Tuning a minibinder against the immunity protein YwqK

The surface covered on YwqK, an immunity protein from Bacillus subtilis, spans several strands and an adjoining helix and loop, mixing aromatic side chains with charged ones. The binder has 70 residues. All structures here are computed, and every effect on binding is a judgment drawn from the modelled interface, not a measurement.

Target sequence: MENEYDMKSIKEKGVDFEDLWFSSVSDEILDNPEDENGQPFTGLAYELYPNGQIIYFTKYKNGLAHGLTCEFYENGNKKSEKEYRYGQLHGISIIWFENGRKKSEQQYEHSILISEKNWDEEGNLLNKYEIDTDSPHFEILESRRETHINLGRE

Starting binder: MVELISRRESGDEMRFRVRVYDENDILYQVKAWYEDGELEVHILLEPPSREEKEKLIGEVKEFIKEELSQ

Co-folded model of the target and the binder:
């Protein structure tokens, strides 16, 4: 996902995560206390460093992470950028060193790691991984694909 | 590292919100509740692996057990 968010807009349009609530029966985030008829939250949530910079923001849909989650170093540089769907890692996940170079680049589907590259601070590739279609992880992936199709998710 | 954000008592249960940081200093929001000697811990965003998830849950459980003993 392209970087479409500016810090001022996040603070203006988002909600401080401290003002959100938790479901007692699920992983959903609520817009109000559960005993005050809280509903699953849809929107953008953030928290701030003491200096006013964004620690992270997360997009939520019906109480679950859905879309982009970004975390930042205190100096404002990106620390991570991760894609979620229905509360699971799904898509590209990137972690950076504070110097702005990539530390890790991962691809997920339903929180199953599909591929990964890792680098050192000098930009040297340390290792690579791709999922083996004969592995137990791939069997779990296929099961989760079926579950999400059965729930009408895509 | 685990950071206590809030604790609340509701009836016979106690609820916690904490932040836990992994070895890459990536932040995870956690909710937990304690009732009848049982402690449940839920990480609100999925960590990159089962091993990492279990490590973070363990750290949070140890933190909360210490909080309950004070």
């Amino acid at each position: 996902m392209e970087n479409e968010y500016d810090m001022k807009s996040i603070k203006e349009k988002g909600v401080d995560f401290e003002d959100l609530w938790f479901s007692s029966v699920s992983d959903e985030i609520l817009d109000n206390p559960e005993d005050e008829n809280g509903q699953p939250f849809t929107g953008l949530a953030y928290e701030l460093y003491p200096n006013g910079q964004i620690i992270y923001f997360t997009k939520y849909k019906n109480g679950l992470a859905h879309g982009l989650t970004c975390e930042f170093y205190e100096n404002g540089n990106k620390k991570s950028e991760k894609e979620y769907r229905y509360g699971q890692l799904h898509g590209i996940s990137i972690i950076w060193f504070e110097n702005g170079r990539k530390k890790s680049e991962q691809q997920y589907e339903h929180s199953i790691l599909i591929s990964e590259k890792n680098w050192d601070e000098e930009g040297n590739l340390l290792n690579k991984y791709e999922i083996d279609t004969d592995s137990p992880h791939f069997e779990i992936l296929e099961s989760r694909r079926e579950t999400h199709i059965n729930l009408g998710r895509e | 590292m685990v950071e206590l954000i809030s604790r609340r008592e509701s009836g016979d249960e106690m609820r916690f919100r904490v932040r836990v940081y992994d070895e890459n200093d990536i932040l995870y929001q956690v909710k937990a509740w304690y009732e009848d000697g049982e402690l449940e811990v839920h990480i609100l965003l999925e960590p990159p692996s089962r091993e990492e998830k279990e490590k973070l849950i363990g750290e949070v459980k140890e933190f909360i057990k210490e909080e309950l003993s004070q």

Initially, the binder's third strand makes backbone hydrogen bonds from D25 and L27 to target K79 and E71. Binder R17 and R19 form salt bridges with target E18 and E47, while binder Q29, K31 and L44 gather around target F17 and F22.

The first candidate is R15→V, at a second-strand position with no steady target contact. The bond with the target is predicted to be slightly stronger. Valine makes no steady contact either, so any benefit is probably indirect, perhaps from its preference for strands. Binder H42 gains a hydrogen bond to target D27, and this becomes the working design.

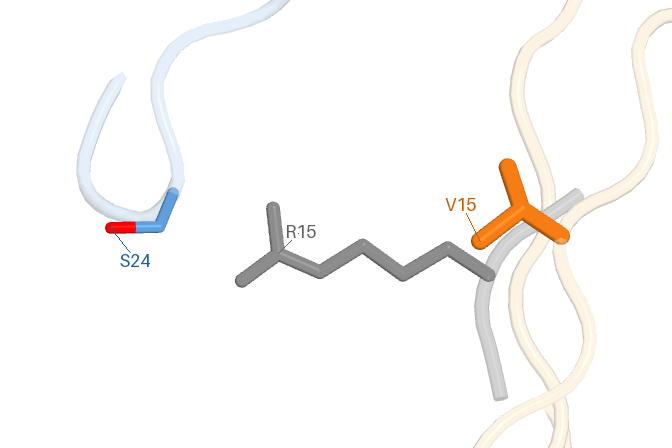
R15→V near target S24, with the old side chain gray, the new one orange and target residues blue. Throughout, dashed lines are the polar contacts of just the one model drawn; a bond that most other predictions lack is treated as absent in the text.

Y28→Q replaces a third-strand tyrosine that hydrogen-bonds to target K82. The computed effect on binding is negative. Glutamine hardly reaches K82, and hydrogen bonds to target K103 and D27 disappear, suggesting that tyrosine helps seat the strand. Y28 stays.

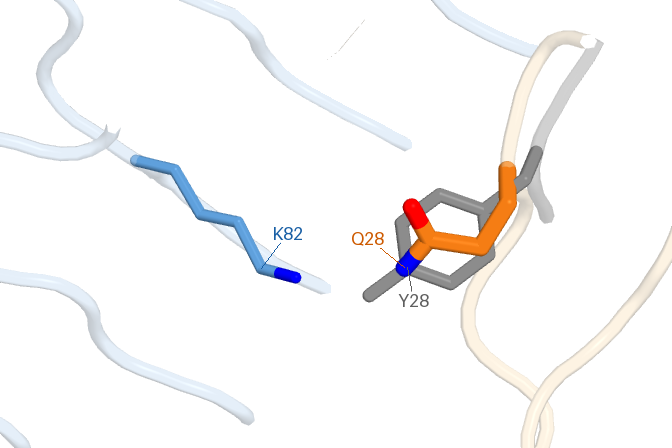
Y28→Q beside target K82.

Next comes K31→M + H42→K + L44→D + E46→M. In the binder's strands, K31 rests on target F22 and H42 bonds to target D27; in its loop, L44 covers target F17 and F22, and the E46 backbone bonds to target Y84. Modelled engagement intensifies greatly. M31 lies against target W21 and F22, while K42 meets target F22 and S24 and bonds to the backbone of S23 and S26. D44 keeps leucine's contacts, adding target I29 and a hydrogen bond to Y60; M46 preserves the backbone bond. Flexible nonpolar cover for the rings, with polar partners alongside, plausibly suits this patch, though no swap can be credited alone. All four carry forward.

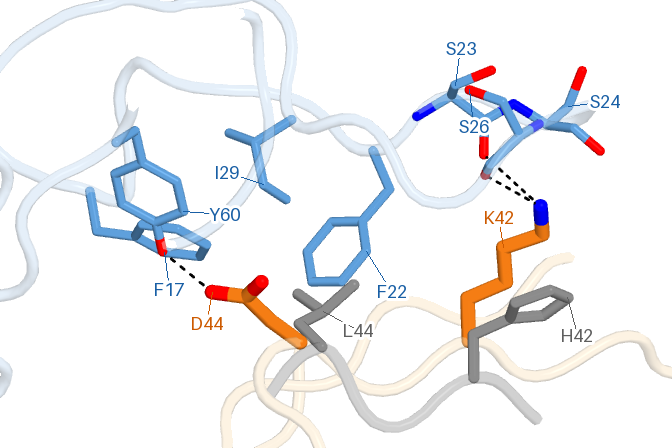
L44→D and H42→K among target F17, F22, S23, S24, S26, I29 and Y60.

In E23→D + P47→G + P48→L + I64→V, the old loop residues only graze the target: E23 at K103, P47 at L89, and P48 at L89, Y108 and S111. Binder I64, in the helix, has no steady contact. The set appears, in the model, to impair binding severely. L48 loses touch, and binder D44 no longer leans on target Y60. Removing both prolines may loosen the loop, and the set is dropped.

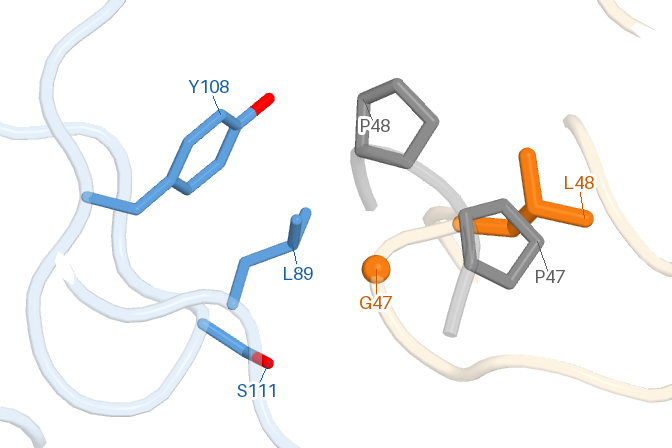
P47→G and P48→L near target L89, Y108 and S111.

Q29→P + V30→A + P47→G + I64→V pairs two of those swaps with third-strand changes. Binder Q29 contacts target F17 and hydrogen-bonds to Y56, and binder V30 brushes target F22. The swaps are predicted to make a better binder. P29 keeps the F17 contact without the hydrogen bond, binder P48 settles onto target Y108, and the backbone bond to target Y84 passes from binder M46 to L45. A subtle reseating may be responsible, but the contributions cannot be separated. This is the new working design.

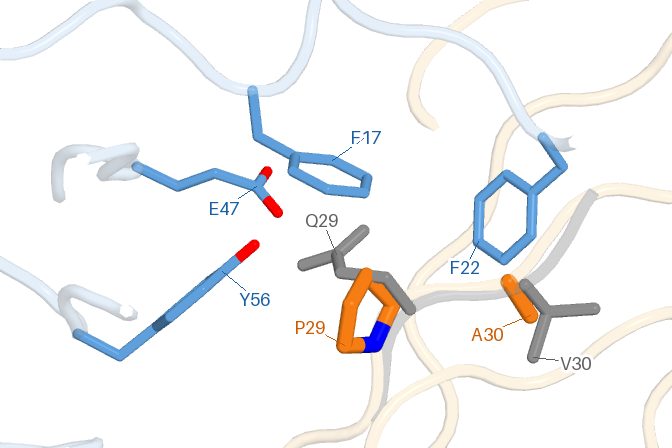
Q29→P and V30→A with target F17, F22, E47 and Y56.

R8→K + Y28→Q + W33→L + K42→V changes residues touching, respectively, target W21, K82, F22 and the loop from F22 to S26. Computationally, this candidate binds far less favorably than the working design. No reliable placement emerges, so new contacts cannot be read, although valine could not supply lysine's side-chain hydrogen bond.

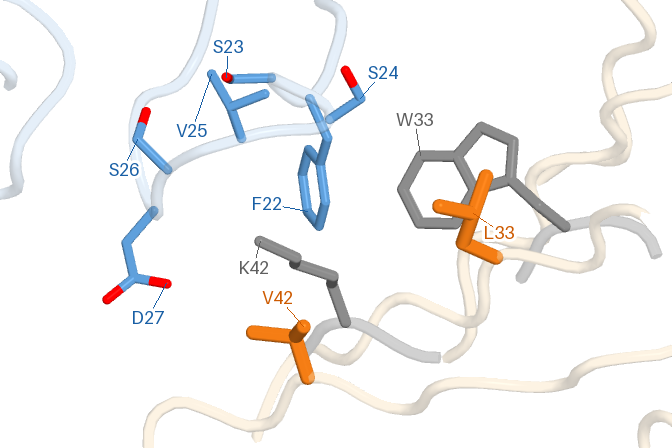
K42→V and W33→L by the target loop from F22 to D27.

P48→M replaces the loop proline lying on target Y108 and S111. The predicted bond with the target is weaker. Methionine finds no lasting contact, and binder N24 loses its hydrogen bond to target K103. Proline's compact, rigid ring probably holds this loop in place, and it is retained.

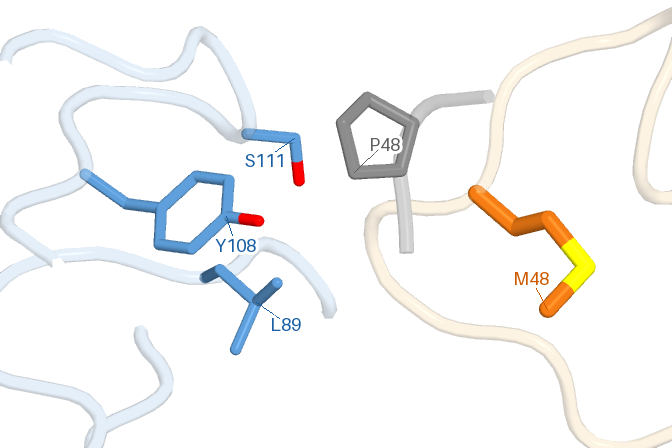
P48→M near target L89, Y108 and S111.

D25→I alters a residue that holds target K79 through both a salt bridge and a backbone hydrogen bond. The predicted effect is slightly negative. The backbone bond survives while the salt bridge goes, suggesting that the charge is a modest help. D25 stays.

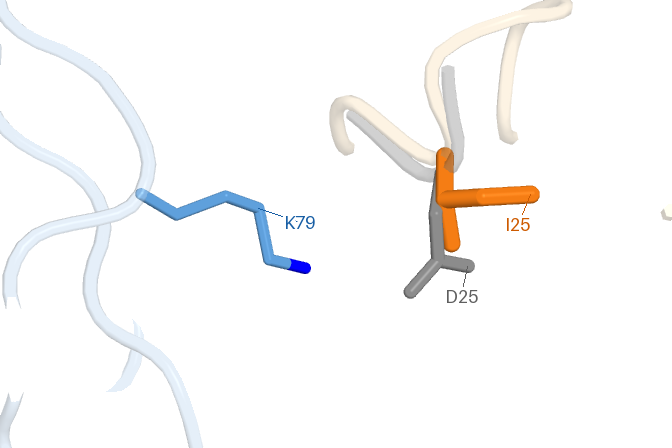
D25→I beside target K79.

I5→A shortens a first-strand side chain resting on target E18. Computed engagement persists essentially unchanged. Alanine only skims target E18 and E47, but binder S6 gains a hydrogen bond to E18, which may compensate. The working design keeps I5.

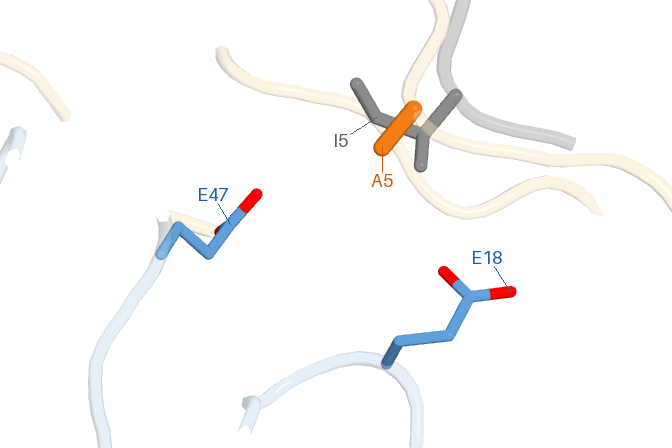
I5→A near target E18 and E47.

The next candidate is R17→F + M31→W + E40→D + P48→W. Binder R17 hydrogen-bonds to the target backbone at F17, E18 and L20; M31 covers target W21 and F22, E40 grazes target S24, and P48 sits on target Y108 and S111. Modelled binding appears greatly impaired. The new rings at 17 and 31 both reach target F17, but arginine's hydrogen bonds vanish, and D40 and W48 make no steady contact. Added aromatic bulk seems a poor trade for those interactions.

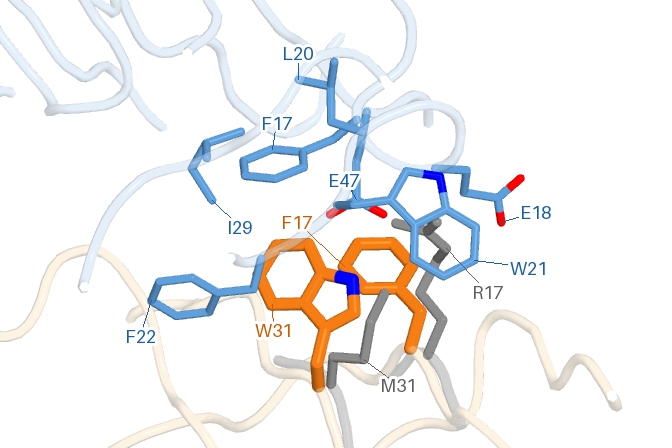
R17→F and M31→W among target F17, E18, L20, W21, F22, I29 and E47.

P29→Q + M31→K + D44→L + L45→G restores three starting residues over the target's F17, W21, F22 and Y60 region and removes a side chain lying on target Y84. The prediction is a much poorer binder. It shifts position, and although Q29 regains its bond to target Y56, the side-chain contacts with target W21, Y60 and Y84 are lost at the swapped positions. Those losses probably outweigh the gain.

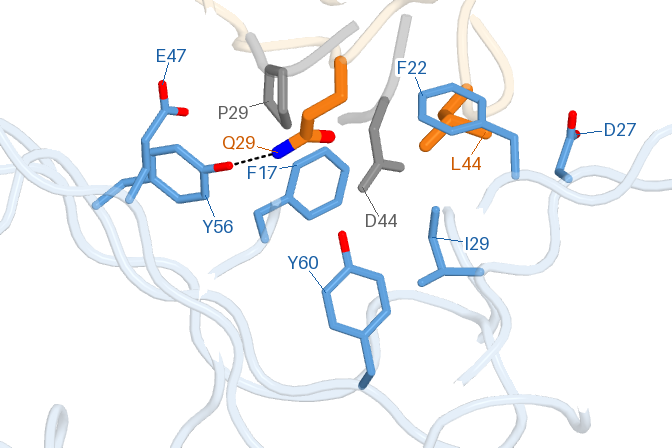
D44→L and P29→Q with target F17, F22, D27, I29, Y56 and Y60.

In R19→Y + D25→L + L27→T + K42→W, the first two residues form salt bridges with target E47 and K79, L27 lies on target Y56, and K42 bonds to the backbone of target S26. Computed binding compares very unfavorably with the working design. The model cannot place this binder with confidence; removing several polar anchors together is a possible cause.

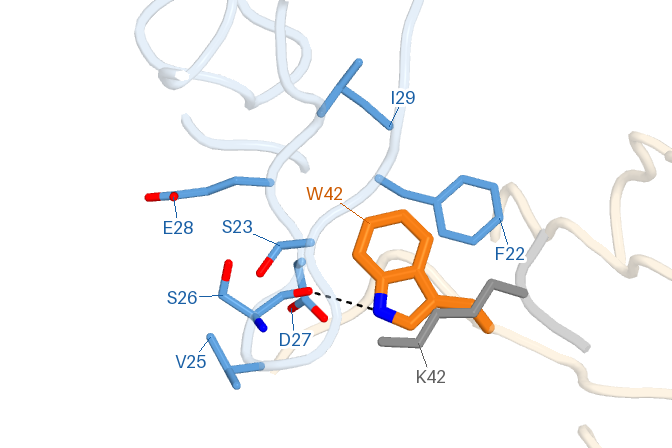
K42→W by target F22, S23, V25, S26, D27, E28 and I29.

P29→Q + A30→V + M31→K + K42→H returns to the starting residues at positions that touch target F17 and the loop from W21 to S26. The bond is predicted to be far weaker, with no dependable arrangement of the complex. Since these residues were compatible with the starting interface, their effect probably depends on later changes, perhaps binder D44.

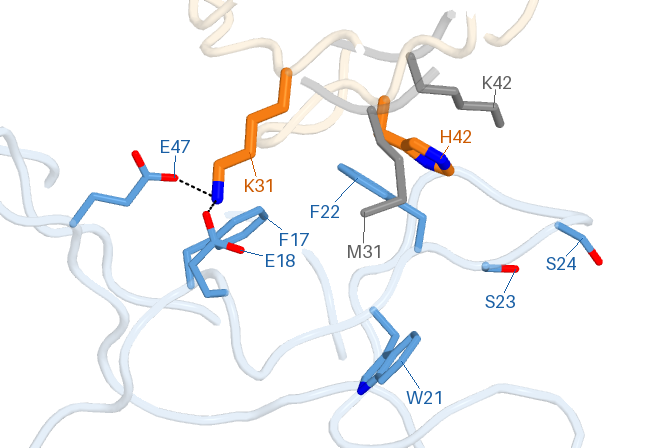
K42→H and M31→K near target F17, W21, F22, S23 and S24.

N24→E + P29→I + D44→V + P48→L spans the interface. On the target, N24 touches I95 and K103, P29 touches F17, D44 touches F22, I29 and Y60, and P48 touches Y108 and S111. The modelled effect is strongly negative. With no trustworthy placement, contacts cannot explain the result, though losing two binder prolines could alter backbone shape.

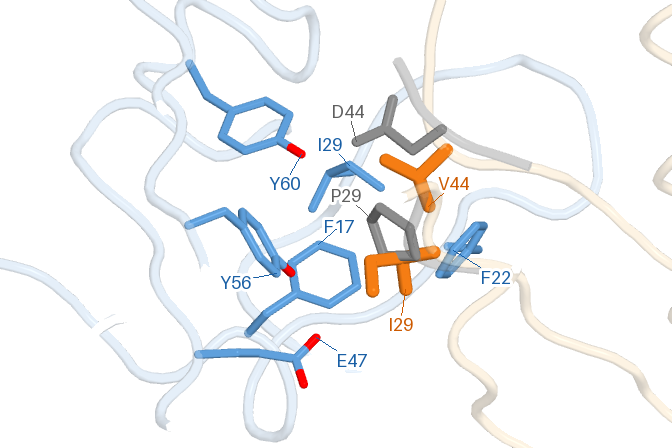
D44→V and P29→I with target F17, F22, I29, Y56 and Y60.

P29→K + M31→K + D44→A + L45→G revisits the residues facing target F17, W21, F22, Y60 and Y84. Predicted engagement wanes. The binder moves, K29 forms a salt bridge with target E47, and G45 pairs with the backbone of target D27 and A65. These gains apparently fail to offset lost contacts with target W21 and Y60 and lost hydrogen bonds from binder R17.

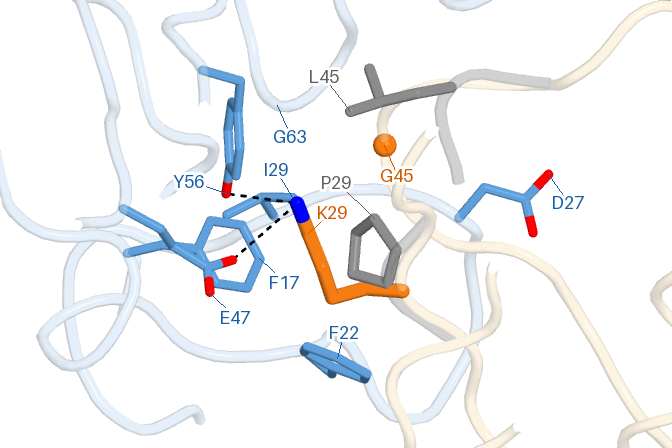
L45→G and P29→K near target F17, F22, D27, E47 and Y56, with the old binder laid onto the new pose.

In R19→M + M31→L + K42→V + L45→F, binder R19 pairs with target E47, M31 covers target W21 and F22, K42 holds the target loop from F22 to S26, and L45 lies on target Y84. The set appears to impair modelled binding severely, and the binder's position becomes too uncertain to assign contacts. Losing two positive side chains that served as polar anchors may contribute, but no single swap is isolated.

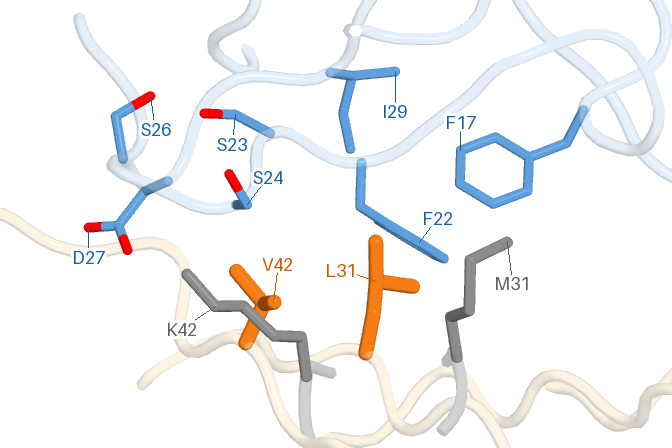
K42→V and M31→L near target F17, F22, S23, S24, S26, D27 and I29.

D44→V alone replaces the aspartate that contacts target F22 and I29 and hydrogen-bonds to Y60. It is predicted to leave a slightly poorer binder. Valine keeps the packing but cannot make the hydrogen bond, and binder R8 and M31 lose their hold on target W21. The Y60 bond thus seems useful but dispensable. D44 stays.

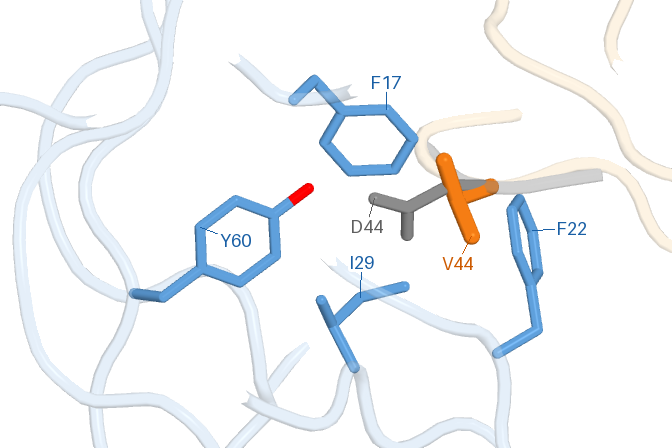
D44→V among target F17, F22, I29 and Y60.

P29→Y changes the third-strand proline resting on target F17. Computationally, this candidate binds far less favorably than the working design, and no convincing complex forms. A large, rigid ring may not fit between target F17 and Y56, where proline and the flexible glutamine and lysine have each found room. P29 stays.

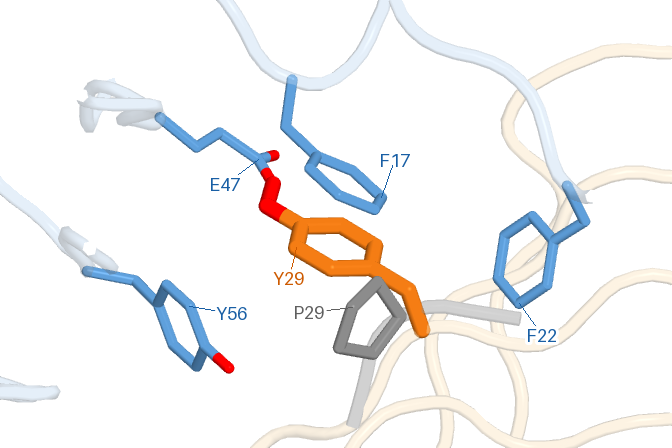
P29→Y with target F17, F22, E47 and Y56.

The best design overall carries R15→V + Q29→P + V30→A + K31→M + H42→K + L44→D + E46→M + P47→G + I64→V. It is predicted to bind far better than the starting binder, and its interface is modelled with confidence.

Final binder: MVELISRRESGDEMVFRVRVYDENDILYPAMAWYEDGELEVKIDLMGPSREEKEKLIGEVKEFVKEELSQ

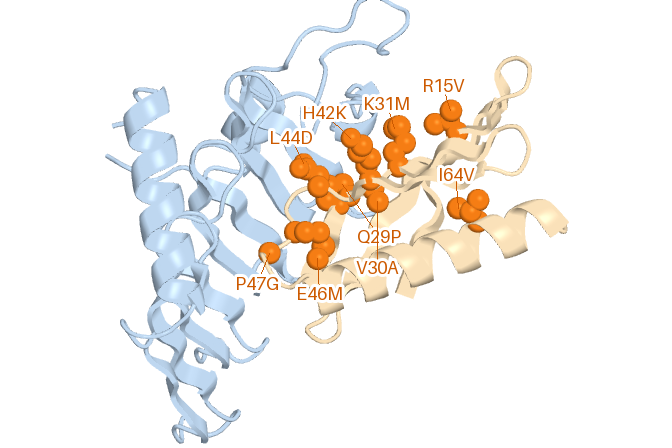
The whole final complex, with the target pale blue, the binder pale orange and side chains that differ from the start as orange spheres.

Against YwqK, the predictions favor a binder that covers the aromatic patch of target F17, W21 and F22 while hydrogen-bonding to the backbone around it. On the binder, that means a compact P29, a flexible nonpolar M31 with W33 alongside, and long, positive hydrogen-bond donors at R17 and K42, though most of this evidence comes from grouped swaps. The third strand supplies backbone bonds to target K79 and E71, and binder R19 pairs with target E47. Single swaps favor keeping binder Y28 against target K82 and P48 against target Y108, with milder preferences for aspartate at binder positions 25 and 44, facing target K79 and Y60. Binder position 5 tolerates a smaller side chain. The predictions argue against an aromatic ring at binder position 29, larger residues at 48, and stripping away several polar anchors at once.